Design review of a nanobody against a Dorea longicatena DUF669 protein

A glutamate projects from a strand of the target, the DUF669 domain-containing protein of Dorea longicatena, and the starting nanobody surrounds it with polar side chains. Nearby lie a hydrophobic patch and an acidic helix. Every structure and outcome here comes from structure prediction, and no binding has been measured.

Target sequence: MLLQKLKAGIYTGKIKTYNTRRSNRTGLTYLNLTVTIKANGQKVDFQKSYCLDPGKNMDIIEIMEAVDGVDVDEEADFEKLYNHFFKVSIVYNKLGQPFIAELQVAEDFEVEEEDLF

Starting nanobody: QVKLEESGGGSVQAGGSLRLSCAASGHTSSYRYMGWFRQVPGKEREGVARINREYDIIWYADSVRDRFTISQDNAKNTVYLQMNSLKLEDTAIYYCTLFNSPGRMTAKRIKVWGQGTQVTVSS

Predicted complex (target, then binder):
Amino acid sequence: MLLQKLKAGIYTGKIKTYNTRRSNRTGLTYLNLTVTIKANGQKVDFQKSYCLDPGKNMDIIEIMEAVDGVDVDEEADFEKLYNHFFKVSIVYNKLGQPFIAELQVAEDFEVEEEDLF
Amino acid sequence: QVKLEESGGGSVQAGGSLRLSCAASGHTSSYRYMGWFRQVPGKEREGVARINREYDIIWYADSVRDRFTISQDNAKNTVYLQMNSLKLEDTAIYYCTLFNSPGRMTAKRIKVWGQGTQVTVSS
């Protein structure tokens, strides 16, 4: 079976796992995601990280608003990430390596039945 | 000092086409997205389409998907909106925008607004 090259594009994904880590050197805290996509009938894992510190956390605030609602004054419940499908935009860097450029919560109408996994 | 200059608005009959252009000038390198909002009189501004300036990743509102096409010329810091199969409900002021939020387009997260260009669709 020939391995097919992953094409750049938008894929349906799920969060496989997450953790949070604080850098002792900088004091910044990150949410680290492992995101699984289905491509060519196979599952492929990618990493995506978000800074959680105020002033640097707009990207993750927008995701959590879609997942958990608009009340950002309460502590975010990252376990709710497991309840959603995501639109995962894959692009290639200058070294030819694929990575996640954008991660967005998928709406029900954006997920086709053949994309479920 | 960032400026957005829209052009290409006007009047057209239903079923027709228009192409909007928006050129950004000034120090725009800190903004990840360009896009278009529109406002029907008496209603809130709504997102129409946006494009990731670095990776060309595109989002469309459902109401315009398959009819509108957003594109860009990175060398000119210019975004285009090709509007085909226009409907009466597309009549609005269209605003060019710059912003950094990757998700749903919300007006509160827009960093720079153009002055707007009128699109009028008649039957």

Each chain is numbered sequentially, without an antibody scheme. The glutamate is target Glu102, held by binder Tyr33 in CDR1 and Arg50 and Asn52 in CDR2. Binder Tyr55 and Ile57, also in CDR2, rest on the target's strands, while CDR3 faces the helix bearing target Asp59, Glu62 and Glu65.

The first variant puts alanine in place of Trp59 in CDR2 and, in CDR3, glycine in place of Ser101 and serine in place of Gly103. Trp59 grazes target Lys87, Ser101 grazes target Met58 and Glu62, and the Gly103 backbone hydrogen-bonds to that glutamate. The set is predicted to be advantageous and becomes the working design. Ser103 adds bonds to target Glu62 and Gln104, binder Lys108 pairs with target Glu65, and Ala59 makes no lasting contact. No single change can be credited.

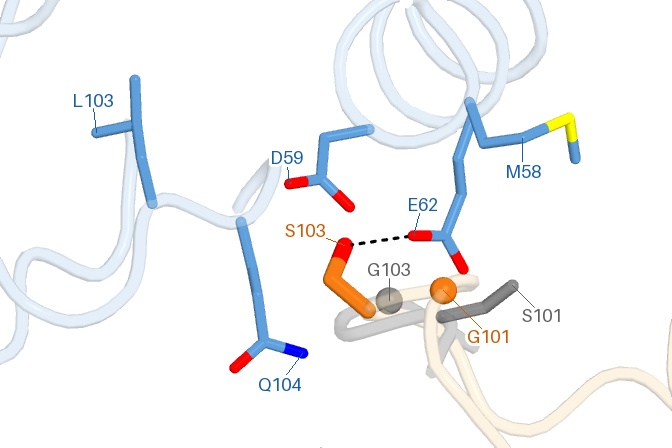
Serine in place of Gly103 and glycine in place of Ser101, with old side chains gray, new ones orange and target residues, including Glu62 and Gln104, blue. In every panel, a dashed line is a polar contact in that particular model; some don't hold up in repeat predictions, and the text doesn't count them.

Next come glutamate in place of Asn52, which bonds to target Glu102, and tryptophan in place of Tyr55, which covers the patch of target Val91, Phe99 and Ala101. The pair is computed to be strongly unfavorable. No reliable pose emerges, though repulsion between the new glutamate and target Glu102 is a plausible cause.

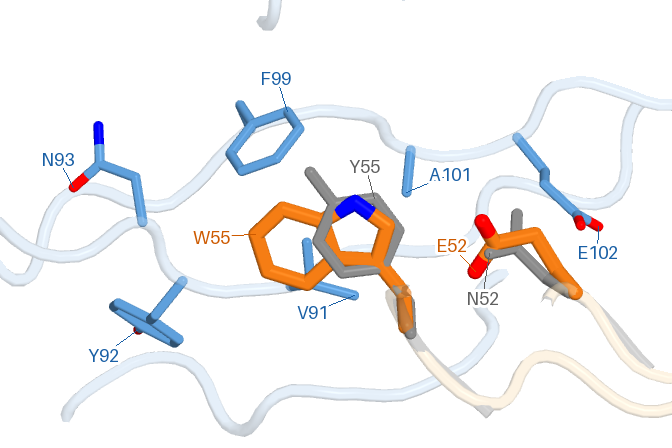
Tryptophan in place of Tyr55 and glutamate in place of Asn52, overlaid on the earlier pose by target Phe99 and Glu102.

Another variant has leucine in place of Pro102, which rests on target Glu62, and asparagine in place of Arg109, which touches target Met58 and forms salt bridges with target Glu65 and Asp71. It is disfavored by the calculation. Leu102 gains a backbone bond to target Glu62, but short, neutral Asn109 keeps only the methionine contact, so the lost charge pairing may be the cost.

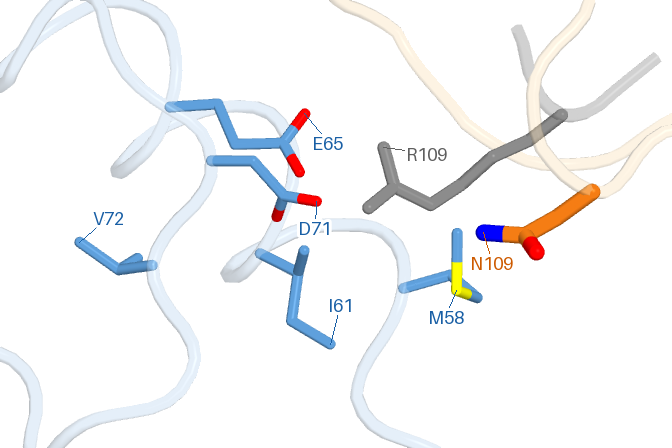
Asparagine in place of Arg109, near target Met58, Glu65 and Asp71.

Tryptophan in place of Tyr55 now accompanies alanine in place of Pro102 and glycine in place of Ser103. The tyrosine covers the hydrophobic patch, the proline meets target Glu62, and the serine bonds to target Glu62 and Gln104. This is predicted to be highly advantageous, and all three are kept. Trp55 covers the same patch, Gly103 retains the backbone bonds, and Ala102 bonds through its backbone to target Glu62 and reaches target Ile63. Replacing proline frees a backbone NH, which may help. Tryptophan's acceptance here also points to Glu52 as the earlier problem.

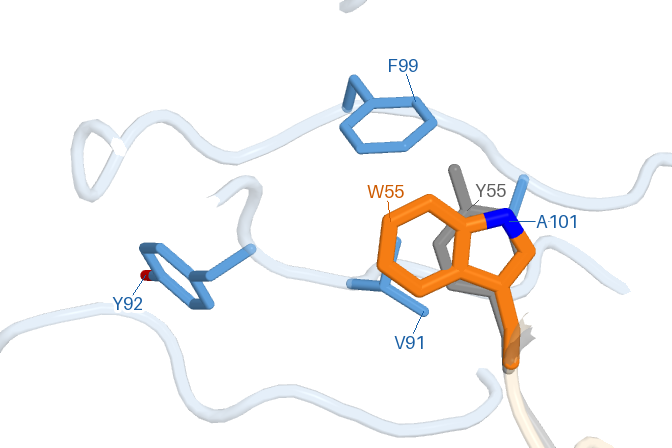
Tryptophan in place of Tyr55, with target Val91, Tyr92, Phe99 and Ala101.

The following variant carries proline in place of Ile57, glutamine in place of Gly103 and valine in place of Arg104. Ile57 lies against target Ser89 and Glu102, the other two make backbone bonds to target Glu62, and Arg104 also touches target Ala66. The calculation strongly disfavors it and yields no trustworthy placement. Proline may distort CDR2, or the new CDR3 side chains may fit poorly.

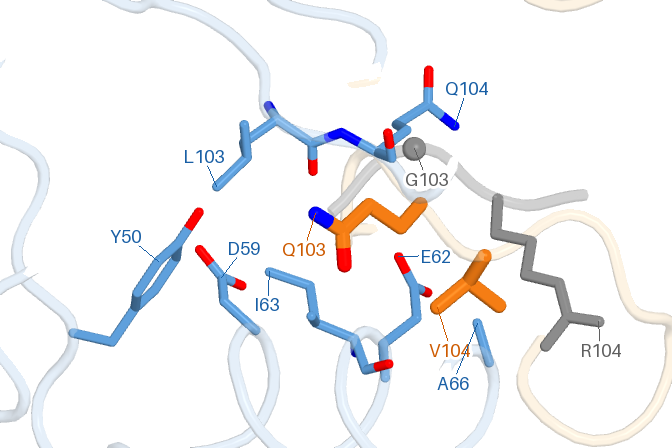
Valine in place of Arg104 and glutamine in place of Gly103, overlaid on the earlier pose by target Glu62 and Ala66.

Tyrosine is then tried in place of both Arg104, which contacts target Glu62 and Ala66, and Arg109, which pairs with target Glu65. The result is computed to be favorable, and both join the working design. Tyr104 nestles among target Glu62, Ile63, Ala66 and Gln104 and bonds to the backbone of target Val105. Tyr109 lies along target Met58, Glu62 and Glu65, bonding to the last. The rings seem to offer broader packing while still satisfying polar groups.

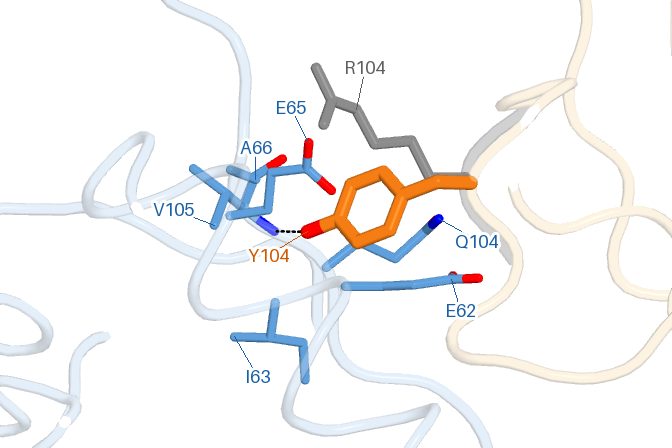
Tyrosine in place of Arg104, among target Glu62, Ile63, Ala66 and Val105.

Proline in place of Ile57, a neighbor of target Glu102, is paired with tyrosine in place of Gly101, which skims target Met58, Asp59 and Glu62. This is predicted to be severely damaging. With no dependable pose to inspect, a strained CDR2 and a crowded CDR3 both remain possible.

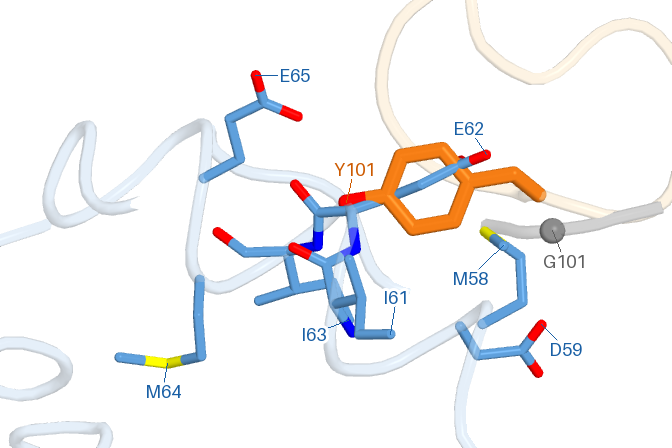
Tyrosine in place of Gly101, overlaid on the earlier pose by target Met58, Asp59 and Glu62.

Leucine in place of Gly101, beside the helix, comes with aspartate in place of Tyr109, which contacts target Met58, Glu62 and Glu65. The variant is heavily disfavored by the calculation, and its placement is uncertain. Leucine may lack room, and aspartate would bring negative charge to an acidic surface.

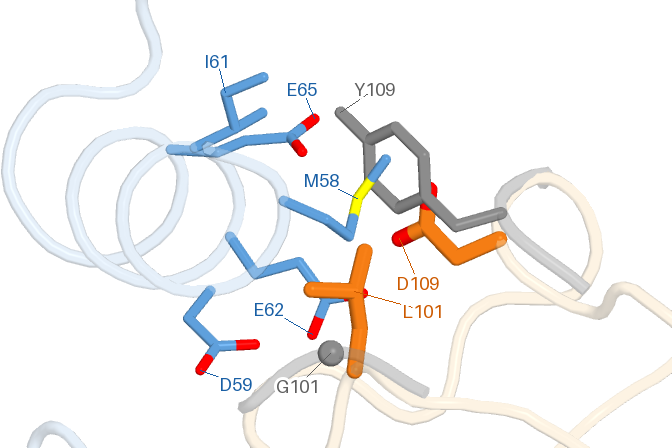
Aspartate in place of Tyr109 and leucine in place of Gly101, overlaid on the earlier pose by target Met58, Glu62 and Glu65.

The next changes are tyrosine in place of Trp55, which touches the hydrophobic patch and target Tyr92, and arginine in place of Tyr104, which spans the helix and target Val105. They are predicted to be tolerated, with about the same outcome, and the working design stands. Tyr55 still covers the patch, while Arg104 touches target Ala66 and makes a backbone bond to target Glu62. Either residue appears to serve at each position, suggesting that the earlier gains owe much to the accompanying changes.

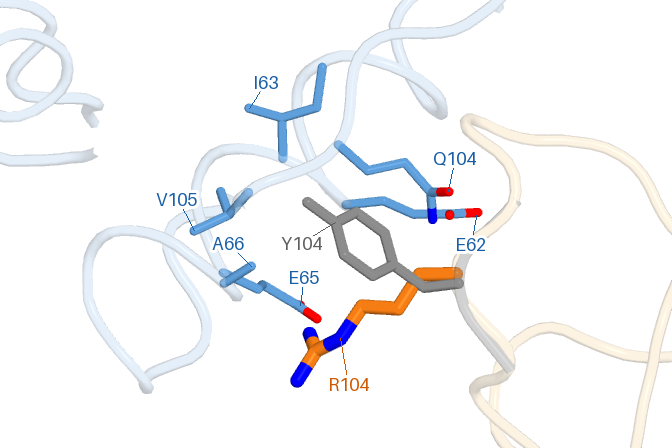
Arginine in place of Tyr104, near target Glu62, Ala66 and Val105.

One variant combines asparagine in place of Tyr33, lysine in place of Arg50 and threonine in place of Tyr104. The first two old residues hold target Glu102, Arg50 also bonds to target Gln104, and Tyr104 leans on the helix. It is computed to be very unfavorable. The pose shifts, and although Asn33 and Lys50 still engage target Glu102, Thr104 sits by target Val105 and Glu107. The smaller side chains probably support the original arrangement less well.

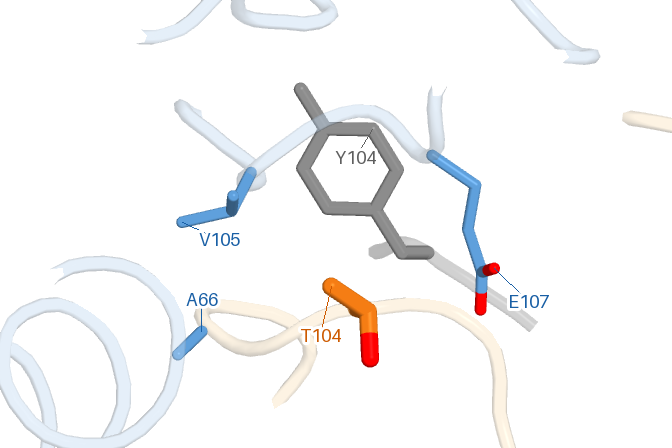
Threonine in place of Tyr104, with the old binder overlaid on the new pose by target Ala66, Val105 and Glu107.

Arginine in place of Asn52, a partner of target Glu102, is tested with histidine in place of Tyr104, which bridges the helix and target Val105. The calculation strongly disfavors the pair. Arg52 bonds instead to the backbone of target Ala101, and His104 only brushes the surface. Opposite charge alone seems insufficient to engage the glutamate, and the smaller ring may underfill its site.

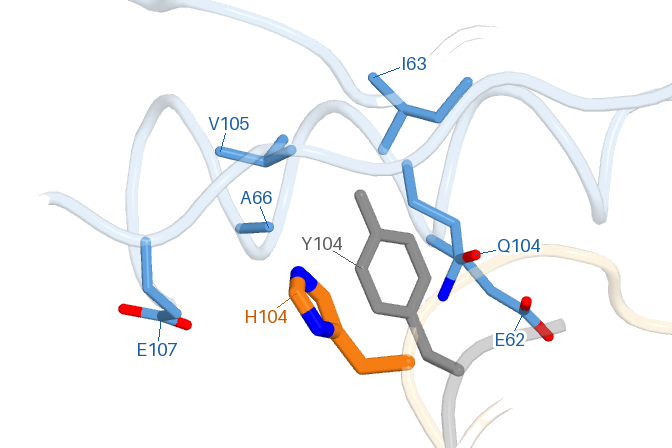
Histidine in place of Tyr104, near target Glu62, Ala66 and Val105.

Then come aspartate in place of Gly101, close to target Asp59 and Glu62, and phenylalanine in place of Tyr104, which bonds to target Val105. These are predicted to be very damaging, and no credible pose results. Since arginine is tolerated at 104 without that bond, the added acid is a likelier cause than the missing hydroxyl.

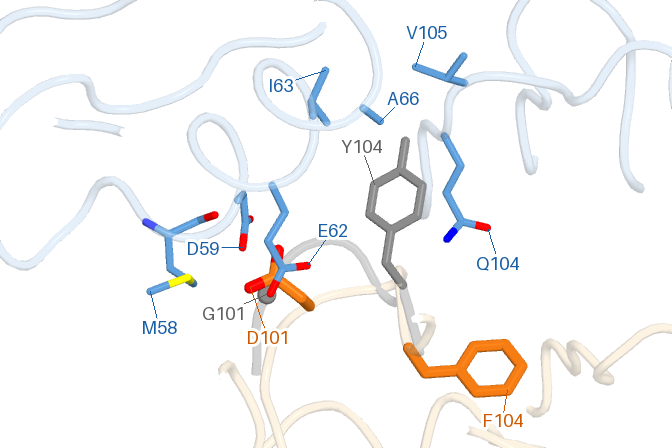
Phenylalanine in place of Tyr104 and aspartate in place of Gly101, overlaid on the earlier pose by target Asp59, Glu62 and Val105.

Proline in place of Arg32, the CDR1 salt-bridge partner of target Asp59, joins serine in place of Gly101 and arginine in place of Tyr104, both facing the helix. The combination is computed to be highly unfavorable. Pro32 makes no stable contact. Ser101 bonds to target Asp59 and Glu62 and Arg104 pairs with target Glu107, but binder Ala102 leaves target Ile63. The new polar contacts apparently fail to repay the lost bridge and packing.

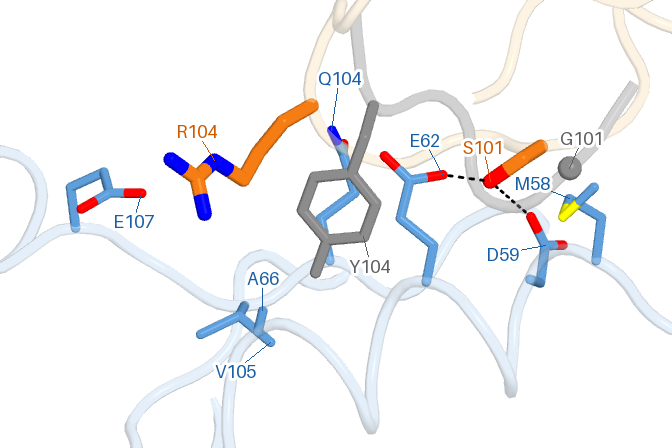
Arginine in place of Tyr104 and serine in place of Gly101, near target Asp59, Glu62 and Glu107.

Valine in place of Ala107 and aspartate in place of Lys111 alter CDR3 positions with no persistent target contact. The variant is favored by the calculation, and both changes are carried forward. Neither new residue engages the target, and binder Tyr109 loses some packing, so the contacts do not explain the gain.

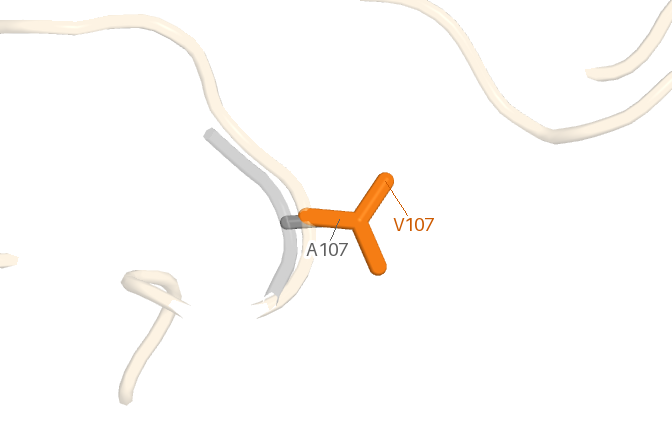
Valine in place of Ala107, with no target residue near enough to draw.

Methionine in place of Trp55, on the hydrophobic patch, is combined with arginine in place of Gly101, which lightly touches target Asp59 and Glu62. This is predicted to be severely damaging and leaves the pose unresolved. Arginine's bulk may outweigh its complementary charge, and losing the aromatic ring may also matter.

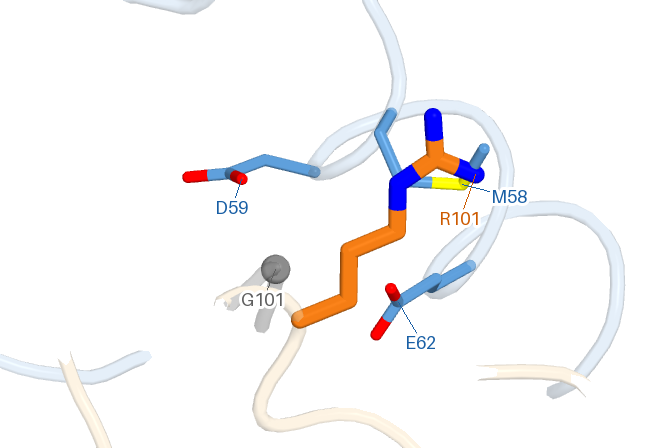
Arginine in place of Gly101, overlaid on the earlier pose by target Met58, Asp59 and Glu62.

Serine in place of Gly101, beside the helix, recurs with threonine in place of Tyr109, which rests on target Glu62 and bonds to target Glu65. The pair is computed to be strongly unfavorable. Ser101 bonds to target Glu62, which Thr109 scarcely reaches, and binder Ala102 and Tyr104 both lose target Ile63. Even a small side chain at 101 may unseat the loop, though the lost ring could share the blame.

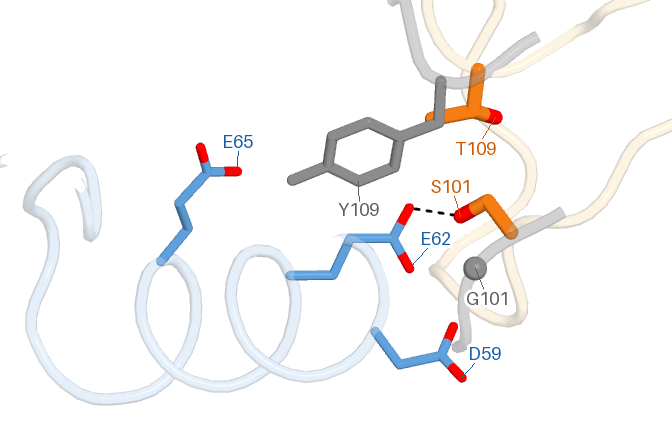
Serine in place of Gly101 and threonine in place of Tyr109, near target Asp59, Glu62 and Glu65.

Another variant sets asparagine in place of Ala102 and threonine in place of Gly103. Both old residues make backbone bonds to target Gln104, and the alanine touches target Ile63. It is sharply disfavored by the calculation. Both replacements bond to target Glu62, but those other contacts disappear, suggesting that this larger pair cannot settle as closely.

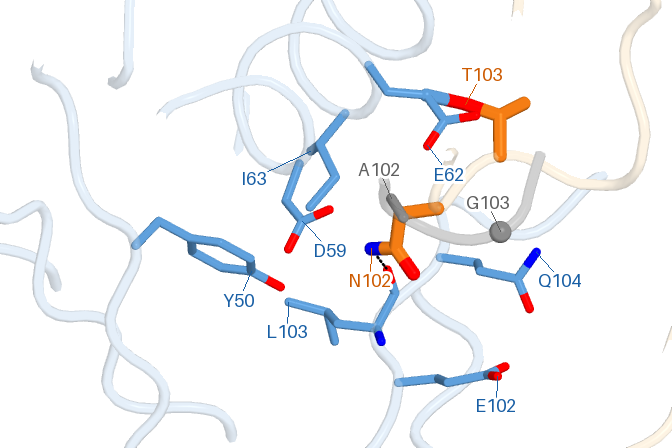
Asparagine in place of Ala102 and threonine in place of Gly103, near target Glu62, Ile63 and Gln104.

Methionine in place of Ile57, which lies on target Ser89 and Glu102, accompanies aspartate in place of Gly101, next to target Asp59 and Glu62. The variant is predicted to be highly damaging and has no convincing pose. Crowding and repulsion at 101 would fit the earlier results, although methionine's part is unknown.

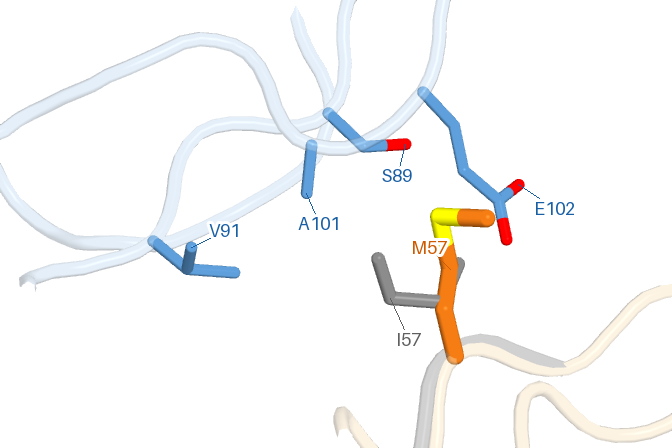
Methionine in place of Ile57, overlaid on the earlier pose by target Ser89, Val91 and Glu102.

The best design overall is the working design that acquired Val107 and Asp111, which also differs from the start by Trp55, Ala59, Gly101, Ala102, Tyr104 and Tyr109. The calculation favors it greatly over the starting nanobody and models its interface with confidence.

Final nanobody: QVKLEESGGGSVQAGGSLRLSCAASGHTSSYRYMGWFRQVPGKEREGVARINREWDIIAYADSVRDRFTISQDNAKNTVYLQMNSLKLEDTAIYYCTLFNGAGYMTVKYIDVWGQGTQVTVSS

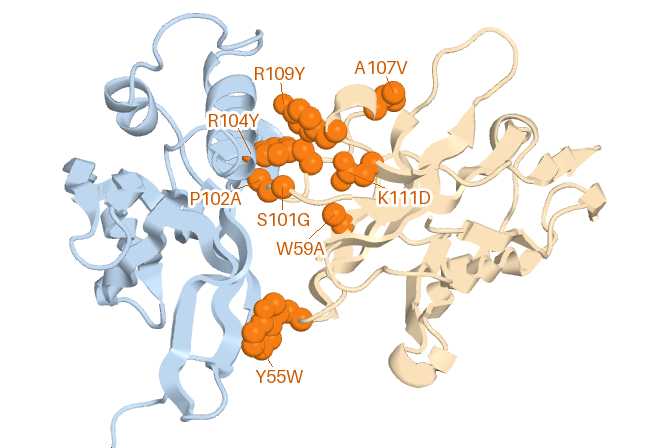
The whole final complex, with the target pale blue, the binder pale orange and side chains that differ from the start as orange spheres.

On the target's strands, the predictions favor binder Tyr33, Arg50 and Asn52 around target Glu102, with binder Ile57 alongside and tryptophan or tyrosine at 55 over the hydrophobic patch. At the helix, they favor a compact binder Gly101, Ala102 and Gly103, bringing the backbone against target Glu62 and Gln104. Tyrosine suits binder positions 104 and 109 by combining packing with hydrogen bonding, and arginine appears acceptable at 104. Positive charge fits at binder Arg32, facing target Asp59, and binder Lys108, facing target Glu65 and Asp71.

Because changes come in groups, the cautions about single binder positions are inferences. The most consistent concerns Gly101, since every variant replacing it is strongly disfavored. The predictions also argue against proline at 32 or 57, a larger pair at 102 and 103, short side chains at 104 or 109, and acidic residues aimed at the target's carboxylates.